# Designing a minibinder against an Lrp/AsnC family regulator

The surface this binder covers has two parts: an exposed strand edge, and a helix running alongside it with a tryptophan and two acidic side chains. It belongs to an Lrp/AsnC family transcriptional regulator from Pseudomonadota.

Target sequence: MQKVKLDHIDRRILHDLQAEGRITNVELSKRAGISAPPCLRRVRALEENGYILGYHADLDPKALGYHVTVFAQVGLSSQAEPDLEAFENTVQQWPEVRECFMLAGETDFLLKIVAADWDAYQEFLTTKLTATPNINHVRSSLSIRAAKTEPGVPIDLAVPGDELEEGDNSGDAEEAEPG

Starting minibinder: MMVFVLSDPAITVTVYVQPFEGRDGRLIAKFTEDTRLNRAVPAAERRRSLRLALRASSEMRRIAMGDIRSVAELRRQLDAVAARYRRAARRARR

Predicted starting complex, target first:
Amino acid sequence: MQKVKLDHIDRRILHDLQAEGRITNVELSKRAGISAPPCLRRVRALEENGYILGYHADLDPKALGYHVTVFAQVGLSSQAEPDLEAFENTVQQWPEVRECFMLAGETDFLLKIVAADWDAYQEFLTTKLTATPNINHVRSSLSIRAAKTEPGVPIDLAVPGDELEEGDNSGDAEEAEPG
Amino acid sequence: MMVFVLSDPAITVTVYVQPFEGRDGRLIAKFTEDTRLNRAVPAAERRRSLRLALRASSEMRRIAMGDIRSVAELRRQLDAVAARYRRAARRARR
């Protein structure tokens, strides 16, 4: 697998899109220091090359009636690959489960689960999670509050005045901005 | 840390309640629920046992997340729930 080298303009685009998913291409291009047509072409390339996987809104769970978040540590009775895959596939069918991670260590999976209230979580636990074949153990921890929620990854931006350190070959395109 | 074991031959539900002082100075509690299944017991029996234990756990959670006047009062209320569960669990097995 060959890594595609990102230039400072690509990093600025990724940084700003991660922070403001509804930023217009015109505003994004201004911040990146290029005209709109080459900015759009770079965004498309970042999408095509797999640097940008998608765009999503951040929603307030409580405003939508989801008043509890539970982190569930799940242990299976078998760690054979088919049994792990079966659980992962089953989890895909549960909208209550927002994230699922296979972990190294004592527990097999960590799930992030949302529910209207604790009783709704208990119903999910009873009818879905513990009803699943091979479930041996579930440890449920109620989230008291989310202290920090910042999806994505940190993007290292060049200091102002450093954008020319690697040259201008990644600068704006030959295309004129329409309009 | 308070620990309450709600178990029968089909399942074990362990409830952990840890009171602490929250940011605003009032007592609040951390609540954890550990569920273990005895897979040697048929699934329908496990489900019935689990629903009984989880009802008690849910009541414990409501108490722990409500107004806590003191640690001693919290313990008395949770002990009462555990006692009711044990009586109900014995009846359900007969």

The binder's third strand pairs with the target's backbone at Asn136, Val138 and Ser140, while its first helix lies against the target helix, from Trp118 to Thr126. All structures and binding outcomes here are computed, with no measurements behind them.

Each step mutates the binder and is compared with the reference, the best design so far. Only a step that beats the reference is carried forward.

## Around the rim

Step 1 is R51F. The binder's helical Arg51 forms a salt bridge with the target's Glu123 and rests against Thr126. With R51F, the binder is predicted to hold the target less firmly. Phe51 makes no lasting contact, so a rigid ring probably suits this polar patch poorly.

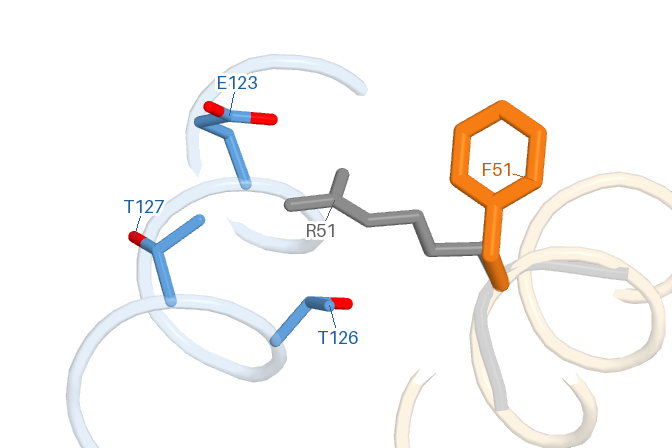
R51F near the target's Glu123, Thr126 and Thr127, with the old side chain in gray, the new one in orange and target residues in blue. Dashes in these pictures mark polar contacts in a single prediction; some don't hold up in repeat predictions, and the text doesn't count them.

Step 2, F20L, changes a residue on the binder's second strand that leans on the target's Ile144. The variant likely ranks alongside the reference. Leu20 loses that contact, suggesting it contributes little.

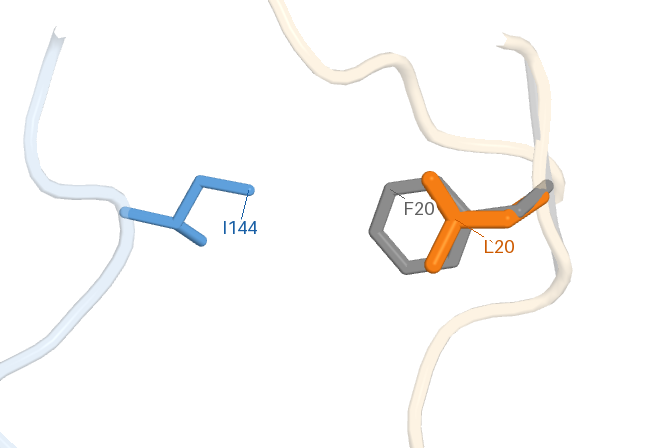
F20L beside the target's Ile144.

## The paired strand and the helix beside it

Step 3 is L37Y. The binder's Leu37 lies against the target's Thr130 and Ile135 and pairs with the backbone of Asn136. The mutation weakens predicted affinity. Tyr37 keeps these contacts, hydrogen-bonds to Thr130 and reaches His137, but the binder's Glu33 leaves the target's Trp118. The larger ring may shift how the strand sits.

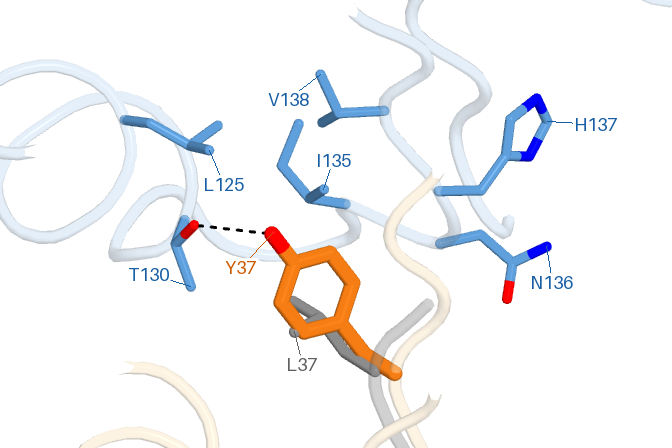
L37Y among the target's Thr130, Ile135, Asn136 and His137.

Step 4 combines R51E and R61A, replacing the binder arginines that meet the target's Glu123 and Trp118, respectively. In the model, the pair seems to change little. Glu51 loses the salt bridge and only grazes Thr126, while Ala61 still touches Trp118, now joined by the binder's Met65. Either the bridge is dispensable or the two mutations offset each other.

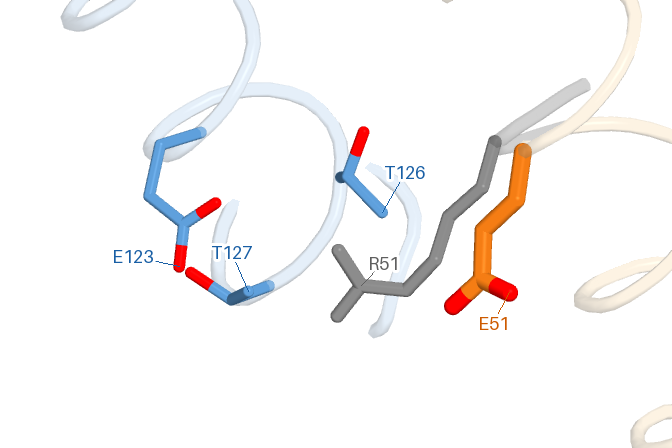
R51E near the target's Glu123, Thr126 and Thr127.

Step 5 is T35F, at a binder residue that pairs with the backbone of the target's Val138. With it in place, computed binding is weaker than for the reference. Phe35 presses against Leu125, Thr130 and Val138, but the binder's Phe31 and Glu33 both lose Trp118, and Glu33 loses its hydrogen bond to Gln122. The ring probably wedges the partners apart farther along the strand.

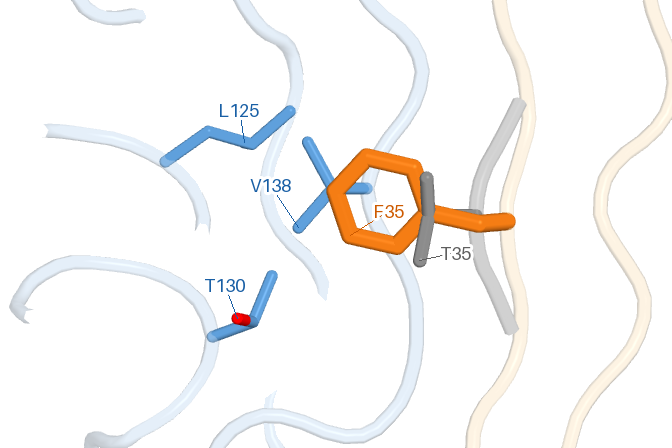
T35F among the target's Leu125, Thr130 and Val138.

Step 6, L37N, returns to the binder leucine that covers the target's Thr130 and Ile135. This variant is expected to bind less tightly than the reference. Asn37 keeps the strand pairing and hydrogen-bonds to the backbone of Ile135, but gives up the packing, and Glu33 again leaves Trp118. Together with step 3, this suggests a preference for a medium-sized nonpolar side chain.

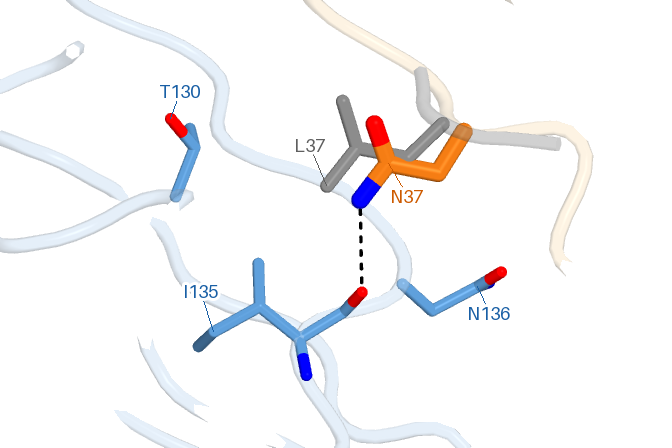
L37N near the target's Thr130, Ile135 and Asn136.

## Around Trp118 and Gln122

Step 7 is E33Q. The binder's Glu33 touches the target's Trp118, hydrogen-bonds to Gln122 and pairs with the backbone of Ser140. With E33Q, the modelled binder holds the target more firmly, and this becomes the reference. Gln33 keeps both hydrogen bonds, though not the Trp118 contact, and the binder's Ser58 switches from the target's Asp119 to Gln122. A neutral amide is plausibly easier to bury than a carboxylate, especially near an acidic helix.

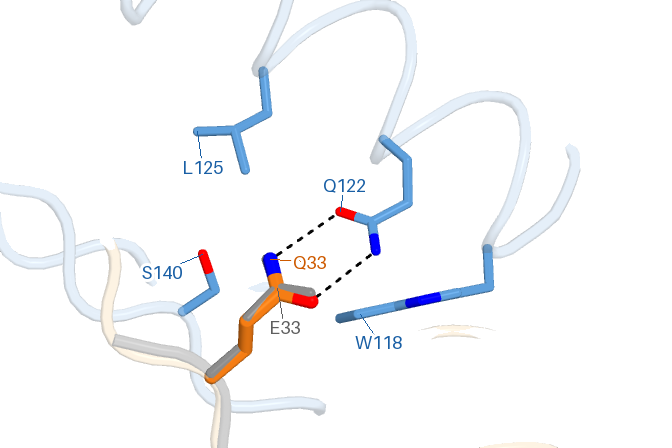
E33Q among the target's Trp118, Gln122, Leu125 and Ser140.

Step 8, S57T, alters a binder helix residue that only brushes the target's Gln122. It likely ranks level with the reference, so Ser57 stays. Thr57 hydrogen-bonds to Gln122, and Ser58 regains its bond to Asp119. Such bonds may merely replace ones made with water.

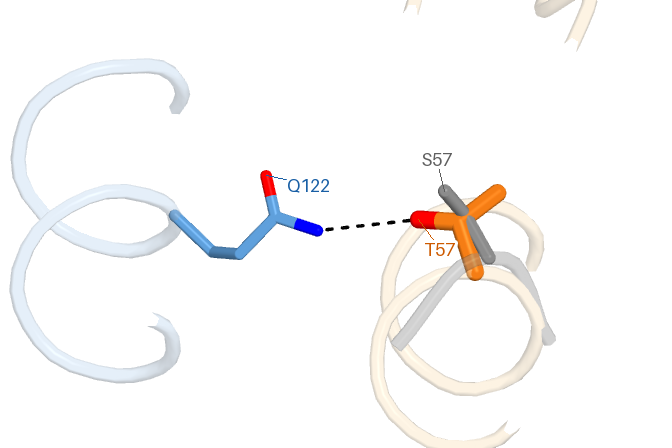
S57T beside the target's Gln122.

Step 9 pairs S57V with R61L, where the binder's serine skims the target's Gln122 and its arginine lies on Trp118. Predicted affinity stays about where it was. Val57 makes only glancing contact, Leu61 takes over on Trp118, and the binder's Phe31 gains a backbone hydrogen bond to the target's Leu142. Extra hydrophobicity on this part of the helix apparently brings no net benefit.

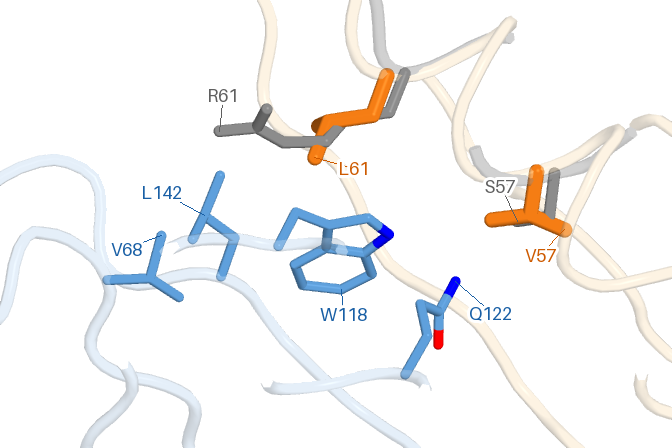
S57V and R61L near the target's Trp118, Gln122 and Leu142.

Step 10 combines T35V and R61Q. The binder's Thr35 pairs with the target's Val138, and Arg61 rests on Trp118. The change seems to help predicted binding, and both mutations join the reference. Val35 and Gln61 keep those contacts, the binder's Gln33 now touches Trp118, and Phe31 pairs with the target's Leu142. Valine matches threonine's shape and favors strands, which may suit a nonpolar neighborhood, but neither mutation can be credited alone.

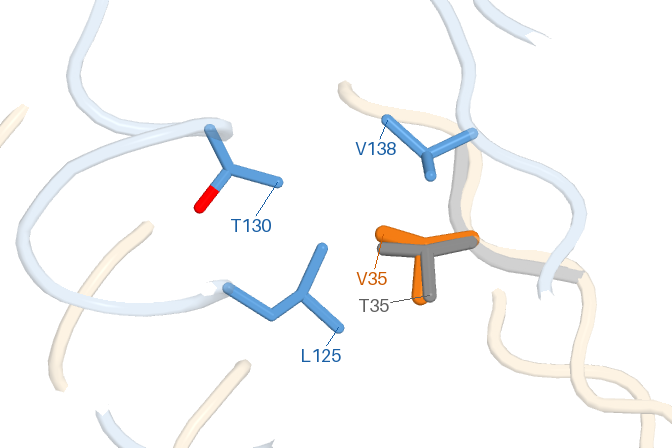
T35V among the target's Leu125, Thr130 and Val138.

## Facing the target's acidic residues

Step 11 is R51K, at the binder arginine that bridges to the target's Glu123 and touches Thr126. With lysine in place, computed binding is about the same as for the reference. Lys51 keeps Thr126 but loses the salt bridge, further evidence that the bridge is optional.

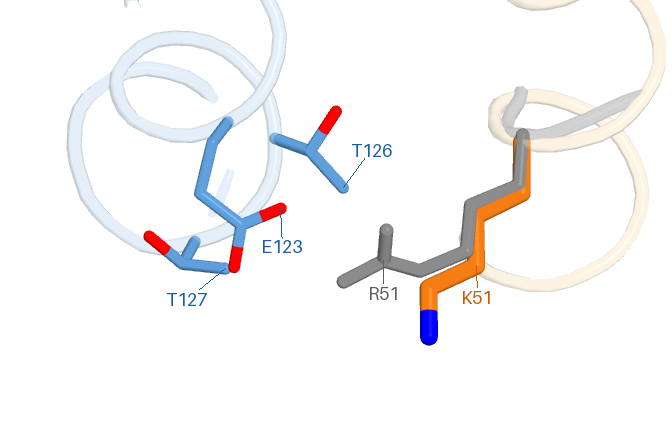
R51K near the target's Glu123, Thr126 and Thr127.

Step 12 makes R51Y and S58Q, replacing the binder's partner for the target's Glu123 and a serine that hydrogen-bonds to Gln122. The variant is predicted to bind less tightly than the reference. Tyr51 finds no stable contact, and Gln58 bonds to Asp119 instead. The binder's Leu37 and Leu54 also come away from the target's Thr130 and Gln122, respectively. The result echoes the ring in step 1, though the longer Gln58 could equally be responsible.

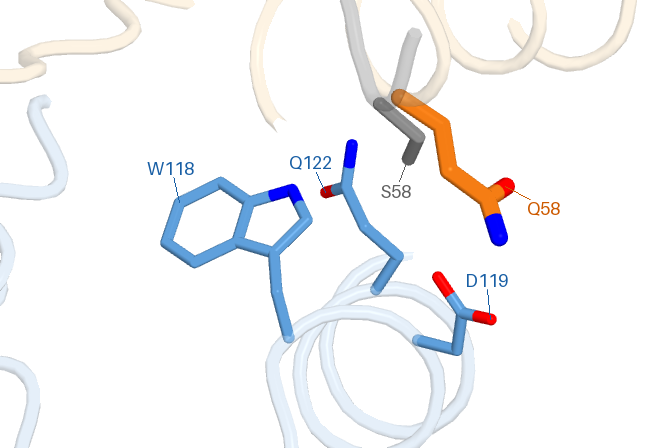
S58Q near the target's Trp118, Asp119 and Gln122.

## The scaffold and the middle of the strand

Step 13 makes M2L in the binder's first strand and R69G in a loop, both without lasting target contact. The modelled binder holds the target just as firmly. Neither new residue engages the target, which probably explains the tie.

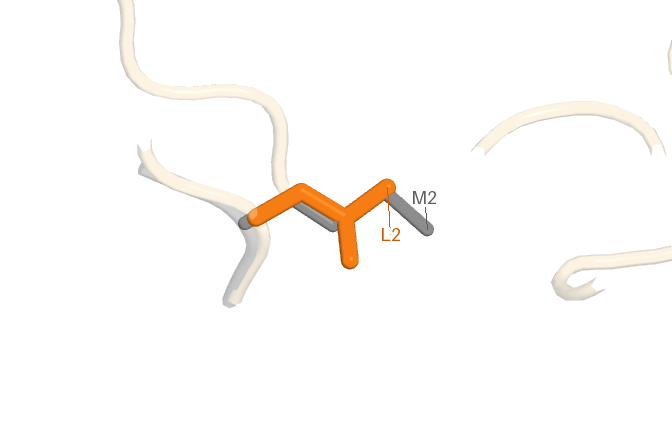
M2L, with no target residue close enough to show.

Step 14 is V35P, where the binder's valine pairs with the backbone of the target's Val138. It likely ranks far below the reference. Pro35 still shows a backbone hydrogen bond and rests against Val138, so the contacts don't explain the drop. Proline lacks a backbone NH and restricts the chain's geometry, however, and either could disrupt a paired strand.

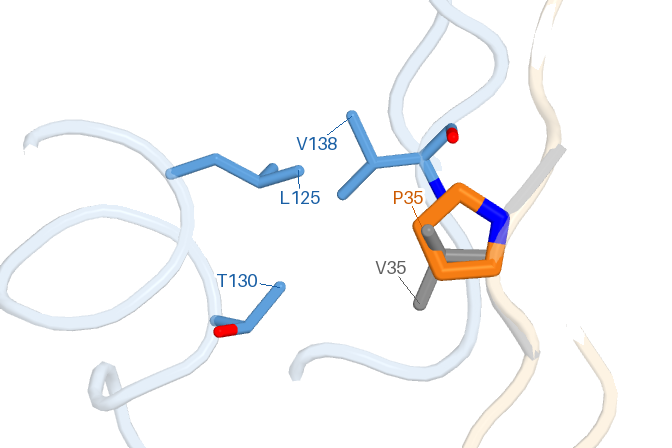
V35P among the target's Leu125, Thr130 and Val138.

## The binder's periphery

Step 15 combines D79E in the binder's second helix with R93A near its C-terminus. Neither original residue engages the target. Predicted affinity is essentially unchanged, and the replacements also stay clear of the interface.

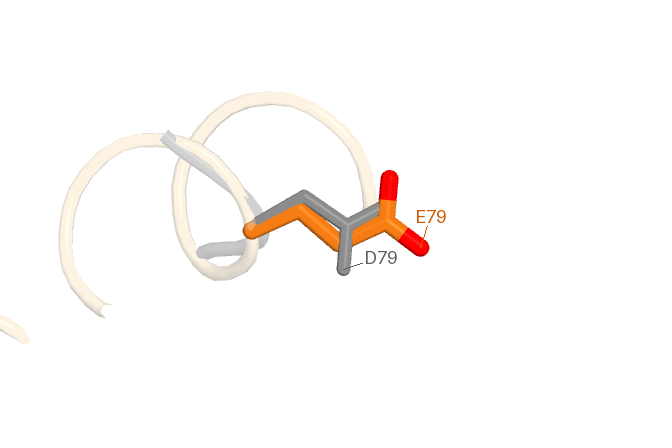
D79E, with no target residue close enough to show.

Step 16 makes S7E in the binder's first strand and E73D in its second helix, again at residues without steady target contact. The pair seems to do nothing to modelled binding. Neither acid finds a target partner, so the added charge probably goes unfelt.

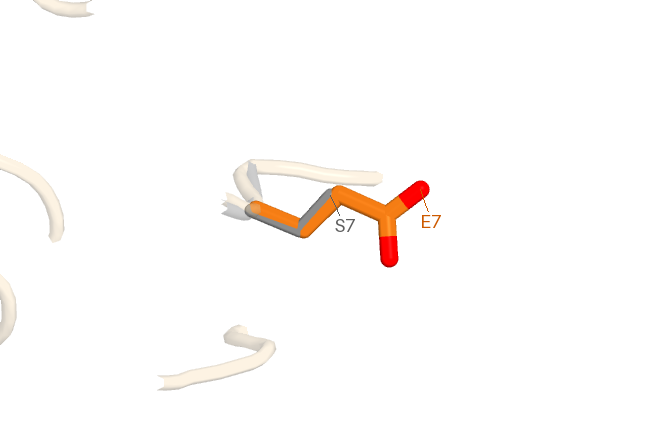
S7E, with no target residue close enough to show.

Step 17 is R47L. In the reference, the binder's helical Arg47 only grazes the target's Thr126. With leucine there, expected binding is much the same. Leu47 is just as loosely engaged, suggesting a marginal position.

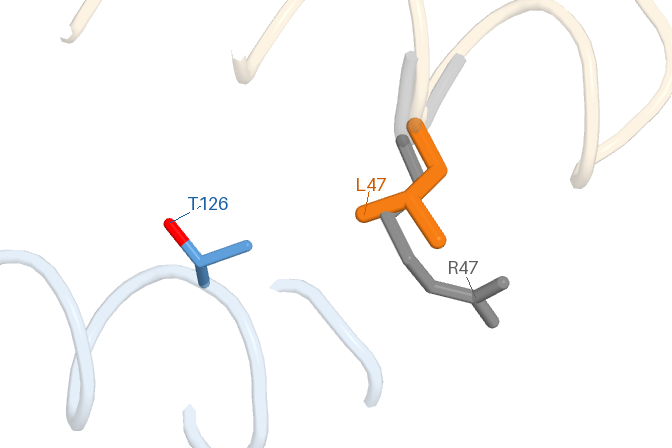
R47L beside the target's Thr126.

Step 18 makes S7E alone, at the same binder serine outside the interface. The variant is predicted to bind about as tightly as the reference. Glu7 again makes no lasting contact, consistent with step 16.

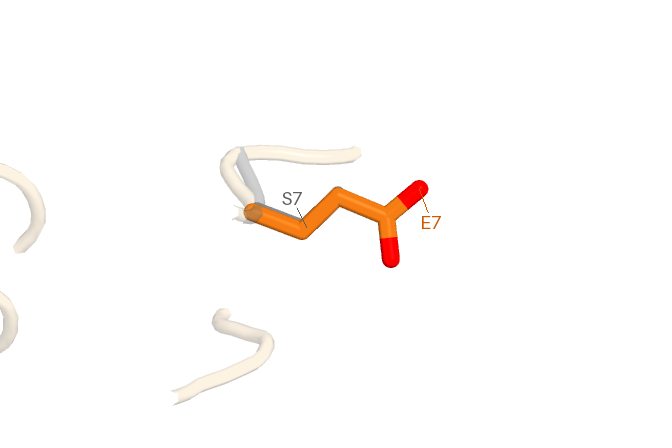
S7E on its own, with no target residue near enough to draw.

## The resulting design

The best design comes from step 10 and carries E33Q, T35V and R61Q. It is predicted to bind far better than the starting design, and its interface is modelled with confidence.

Final minibinder: MMVFVLSDPAITVTVYVQPFEGRDGRLIAKFTQDVRLNRAVPAAERRRSLRLALRASSEMQRIAMGDIRSVAELRRQLDAVAARYRRAARRARR

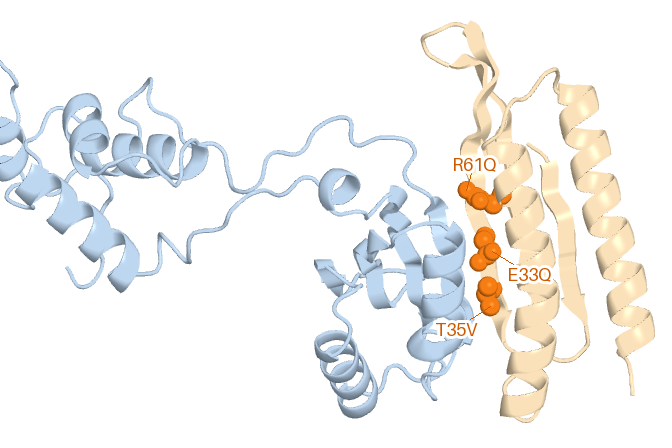
The whole final complex, with the target in pale blue, the binder in pale orange and the side chains that differ from the start as orange spheres.

## What this target wants

The predictions favor an undistorted binder strand whose positions 31, 33, 35 and 37 pair with the target's Leu142, Ser140, Val138 and Asn136. Position 33 does better with neutral glutamine than glutamate beside the target's Gln122. Position 35 suits a compact, beta-branched residue, with valine favored in combination with Gln61. Position 37 prefers leucine to either tyrosine or asparagine.

On the binder helix, the best model places Leu50 on the target's Thr130, Leu54 and Ser58 at Gln122, Gln61 on Trp118, Arg62 at Asp119 and Met65 on Leu142. Several of these were never varied, so their individual value is unknown. Position 51 accepts a long, flexible, charged side chain without needing its salt bridge.

The predictions argue against aromatic rings at binder positions 35, 37 and 51, and most strongly against proline at 35. They favor side chains that let the whole strand settle against the target over bulkier ones that add contacts locally and lose them elsewhere.